User: The target is a YraN family protein from a Bacteroidota bacterium: MGPYGEALAAAYLRTQGYRLLFQNWRSGPHEIDLIAWHQGELAFIEVRTVSAHAPSPPETSIGPSKQAALHRAIQHFLQENPAYSALPARIDIVAIRLTHPPEVVLLPDAFR

The starting binder is a nanobody, numbered sequentially along its chain: EVQLVESGGGLVQAGGSLRLSCVASGIGANLDDTAWYRQPPGNERDWVATIAGSRTKYADSVKGRFTVSRDNAKNTLYLQMNSLEPEDTATYYCWDFEDQIWGQGTLVTVSS

Model: None of these binders has been made or tested, so all structures and binding effects are predictions.

User: The binder's framework residue Lys57 only grazes target Ser85 and Ala86. What's the binding verdict on K57R?

Model: Indifferent: no real change is predicted, so the starting design remains the current lead. Arginine rests against target Ala86, but trading one long, positive side chain for another probably matters little at this margin.

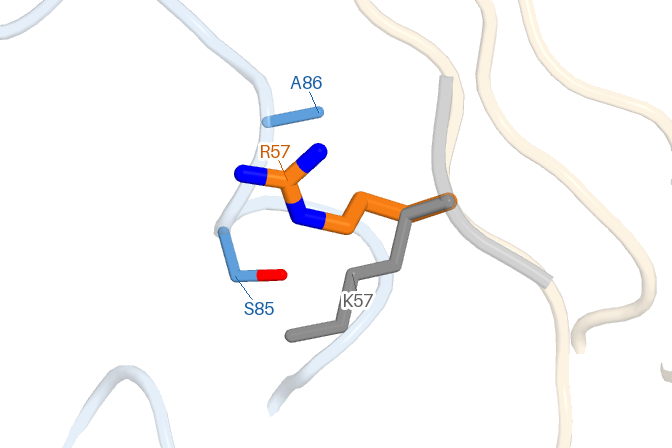
K57R is shown with the old side chain in gray, the new one in orange, and target Ser85 and Ala86 in blue. In every panel, a dashed line is a polar contact in that particular model; the text goes by what most predictions agree on, which may be fewer bonds.

User: In the binder, Arg55 of CDR2 hydrogen-bonds to the backbone of target Ala86, and Glu98 of CDR3 to target Trp37. Which direction does binding move with R55K+E98Y?

Model: Sharply downward, in the prediction. No reliable bound arrangement emerges. Both hydrogen bonds may be disrupted, but the two changes can't be judged separately.

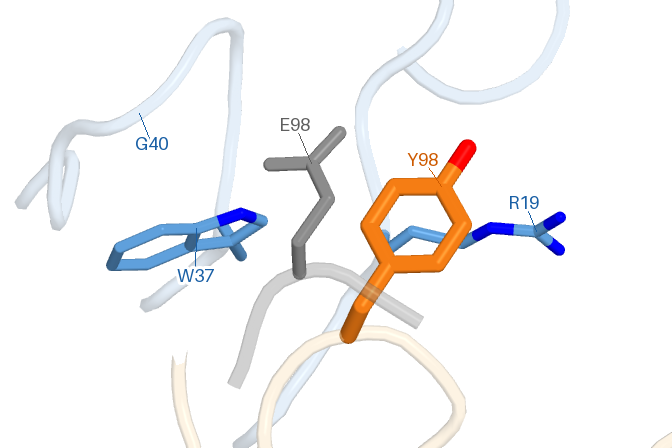
E98Y is shown with target Arg19, Trp37 and Gly40.

User: Phe97 in CDR3 nestles against target Trp37, Tyr84 and Leu87. Does the F97W variant still hold onto the target as well as before?

Model: No, it is predicted to hold on far less well, and its placement is uncertain. The larger indole ring may not fit this hydrophobic patch.

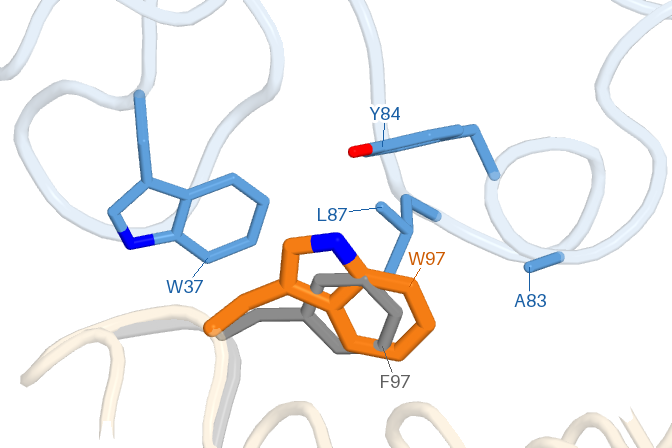
F97W is laid onto the earlier design's pose, with target Trp37, Ala83, Tyr84 and Leu87.

User: Asp33 in CDR1 lies against target Trp37 and Leu87, while Asp99 in CDR3 just brushes target Arg19. What's the verdict on D33H+D99N?

Model: Favorable: much stronger predicted binding, making this the current lead. His33 keeps both contacts and adds target Gly40 and Pro88, while Asn99 still only skims target Arg19. A ring plausibly suits this nonpolar surface better than a carboxylate, though both changes remove a negative charge and either could contribute.

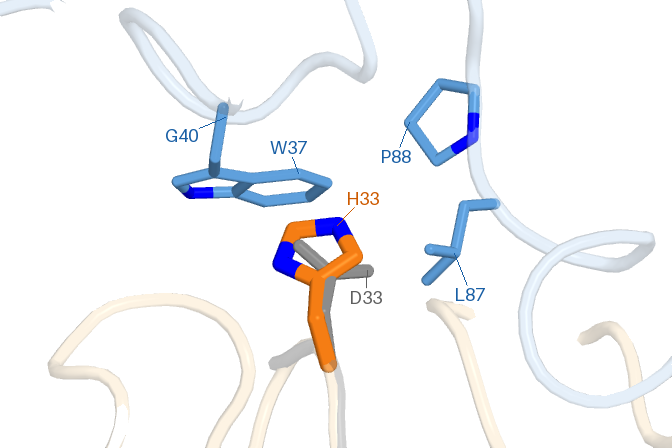
D33H is shown with target Trp37, Gly40, Leu87 and Pro88.

User: Ala52 in CDR2 sits against target Ala86 and Leu87. Which way does binding move with A52F?

Model: Steeply downward, as modelled, with no dependable pose. There is probably too little room for a phenyl ring here.

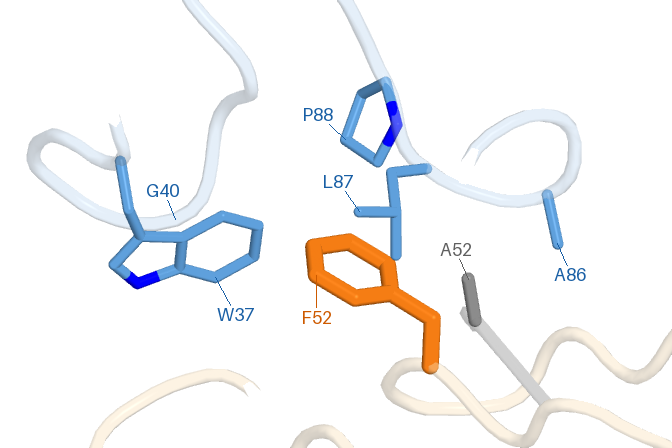
A52F is shown with target Trp37, Ala86, Leu87 and Pro88.

User: Binder His33 touches target Trp37, Gly40, Leu87 and Pro88, and binder Phe97 now touches target Tyr84 and Leu87. Does H33Y+F97V hold on as well as the current lead?

Model: No, its predicted hold is weaker. Tyr33 misses target Pro88, and Val97 trades target Tyr84 for Trp37. The framework gains contacts with target Ala83 and Ser85, but binder Gln100 leaves target Arg19. Poorer packing at either changed position could be responsible.

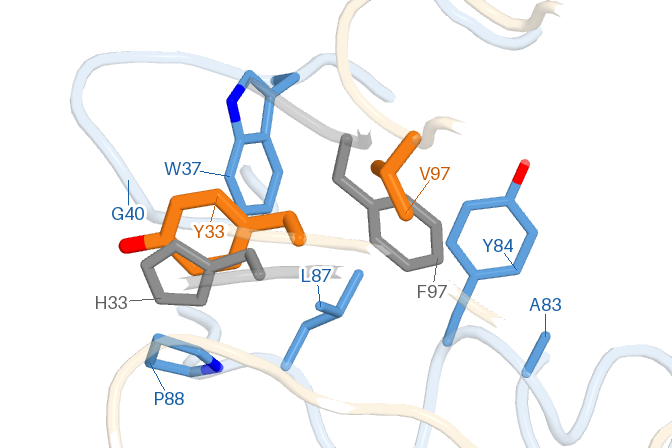
H33Y+F97V is shown with target Trp37, Tyr84, Leu87 and Pro88.

User: Thr50 in CDR2 hydrogen-bonds to the backbone of target Ala83, and binder Glu98 both bonds to and leans on target Trp37. What's the verdict on T50R+E98W?

Model: Unfavorable: much weaker binding is expected, and the binder can't be placed with confidence. Either bulky replacement might crowd the interface and break a hydrogen bond.

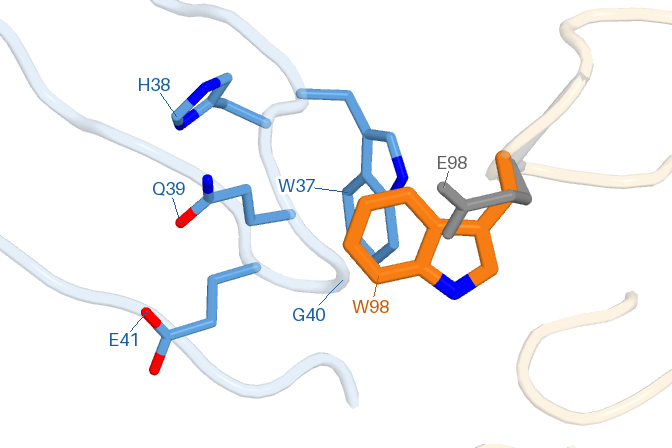
E98W is laid onto the earlier design's pose, with target Trp37 through Glu41.

User: Besides that bond to target Ala83, binder Thr50 touches target Ala86. Which direction does binding move with T50L alone?

Model: Far downward, by prediction, and no trustworthy pose results. Leucine is larger and has no hydroxyl to offer the target backbone, and both differences may matter.

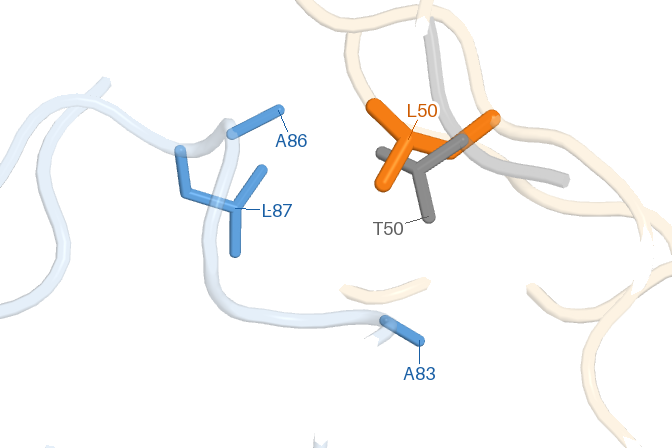
T50L is shown with target Ala83, Ala86 and Leu87.

User: Binder Phe97 rests on target Tyr84 and Leu87. Does the F97M variant hold on as well?

Model: No, it is modelled to hold on less well. Met97 keeps both contacts and adds target Ala83, but neighboring contacts rearrange: binder Glu98 loses its hydrogen bond to target Trp37, and binder His33 leaves target Pro88. A rigid phenyl ring may organize this region better than a flexible chain.

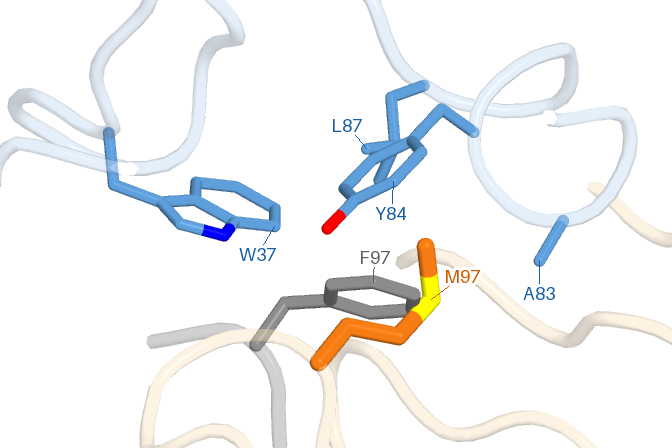
F97M is shown with target Trp37, Ala83, Tyr84 and Leu87.

User: Binder Glu98 hydrogen-bonds to target Trp37. What's the binding verdict on E98R?

Model: Unfavorable: far weaker predicted binding, with no convincing bound arrangement. A carboxylate can accept a hydrogen bond from tryptophan, whereas arginine's longer, positive side chain cannot, which may explain the loss.

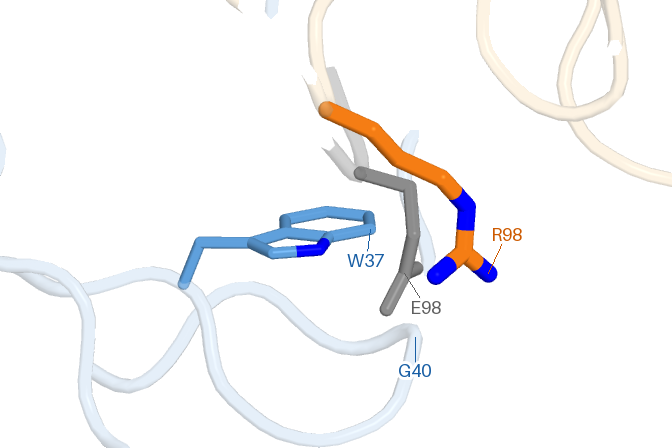
E98R is shown with target Trp37 and Gly40.

User: Starting from that same glutamate against target Trp37, which way does binding move with E98D?

Model: Upward, in the prediction, and this becomes the current lead. Asp98 keeps the hydrogen bond, and the backbone of binder Phe97 gains one to target Trp37, although binder His33 loses target Leu87. The shorter acid may draw the loop closer to the tryptophan.

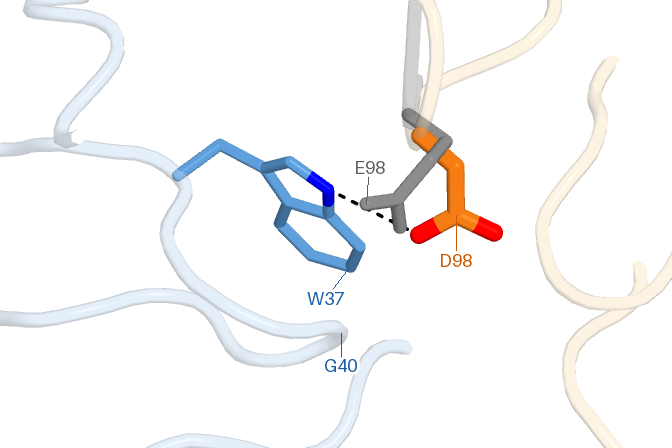
E98D is shown with target Trp37 and Gly40.

User: Binder His33 now meets target Trp37, Gly40 and Pro88, and binder Ala52 meets target Leu87. Does H33T+A52V hold on as well as before?

Model: No, its computed hold is far weaker, and its pose is unresolved. Losing the ring at 33 or adding a branched side chain at 52 could each be costly.

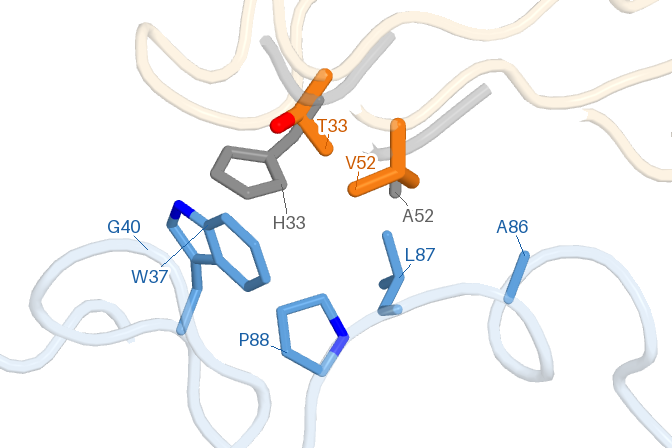
H33T+A52V is shown with target Trp37, Gly40, Leu87 and Pro88.

User: Binder Thr50 still bonds to the backbone of target Ala83 and touches Ala86. What's the verdict on T50V?

Model: Unfavorable: predicted binding is much weaker. Val50 touches both target alanines but makes no hydrogen bond. Because valine nearly matches threonine in shape, this points to the hydroxyl as the important feature.

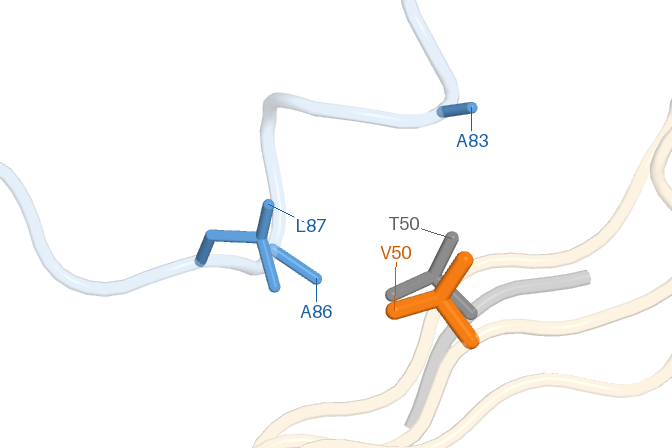
T50V is shown with target Ala83, Ala86 and Leu87.

User: Binder Ala52 lies against target Leu87. Which direction does binding move with A52S?

Model: Upward, as modelled, so this is now the current lead. Ser52 keeps that contact, while binder His33 loses target Gly40. Serine is presumably small enough to fit, but the contacts don't explain the gain.

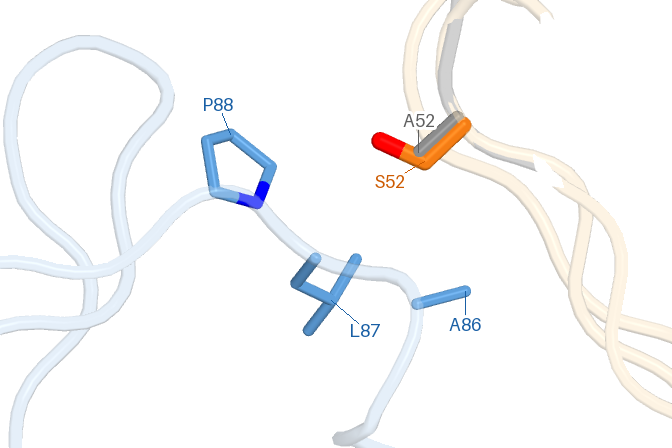
A52S is shown with target Ala86, Leu87 and Pro88.

User: Binder Arg55 now bonds to the backbone of target Ser85 and touches Ala86. Binder Phe97 contacts target Trp37, Tyr84 and Leu87. Does R55F+F97M hold on as well?

Model: No, it is predicted to hold on far less well. The binder shifts, with Phe55 lying along target Ala86, Leu87 and Pro88 without the hydrogen bond. Met97 loses target Leu87, and its backbone bond moves from target Trp37 to Tyr84. The new nonpolar contacts apparently fail to compensate, though each change's share is unclear.

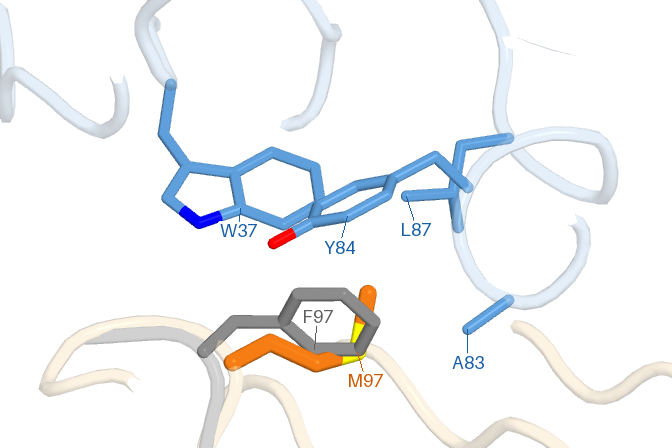
F97M is shown with the old binder laid onto the new pose, beside target Trp37, Ala83, Tyr84 and Leu87.

User: Gln100 in CDR3 rests against target Arg19. What's the verdict on Q100N?

Model: Indifferent: no real change is expected, and the current lead stays. Asn100 keeps the contact, while the backbone bond of binder Phe97 switches from target Trp37 to Arg19, probably an even trade.

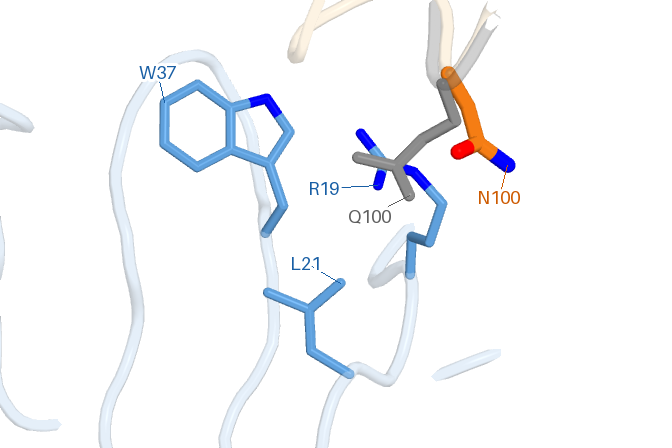
Q100N is shown with target Arg19, Leu21 and Trp37.

User: Which design comes out best overall?

Model: The one carrying D33H+A52S+E98D+D99N, which has a confidently modelled interface and is predicted to bind far better than the start: EVQLVESGGGLVQAGGSLRLSCVASGIGANLDHTAWYRQPPGNERDWVATISGSRTKYADSVKGRFTVSRDNAKNTLYLQMNSLEPEDTATYYCWDFDNQIWGQGTLVTVSS

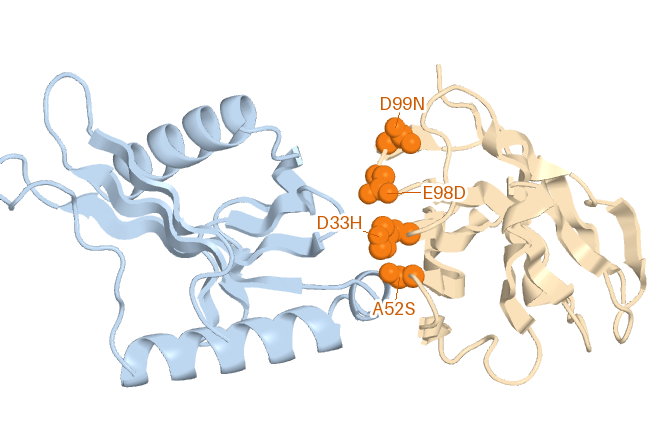
The whole final complex is shown with the target in pale blue, the binder in pale orange, and the side chains that differ from the start as orange spheres.

User: What does this target want from a binder?

Model: The predictions favor a close fit around target Trp37 and the stretch from Pro82 to Pro88, secured by hydrogen bonds. On the binder, that means a phenyl ring at 97 against target Trp37, Tyr84 and Leu87, a short acid at 98 bonding to target Trp37, and threonine's hydroxyl at 50 for the backbone of target Ala83. Position 52 does best small, preferably as serine. Histidine at 33, against target Trp37 and Pro88, is favored together with Asn99, whose backbone bonds to target Arg19 in the final model.

Binder Trp47 covers target Pro82 and Ala83, and binder Arg55 bonds to the target backbone, though no design isolates their contributions. Positions 57 and 100 tolerate conservative changes.

The predictions argue against losing the hydroxyl at 50, adding bulk at 52, putting a long, positive side chain at 98, or replacing Phe97 with a larger ring or a flexible chain. Extra contacts alone are a poor guide, especially when they come at the cost of existing hydrogen bonds.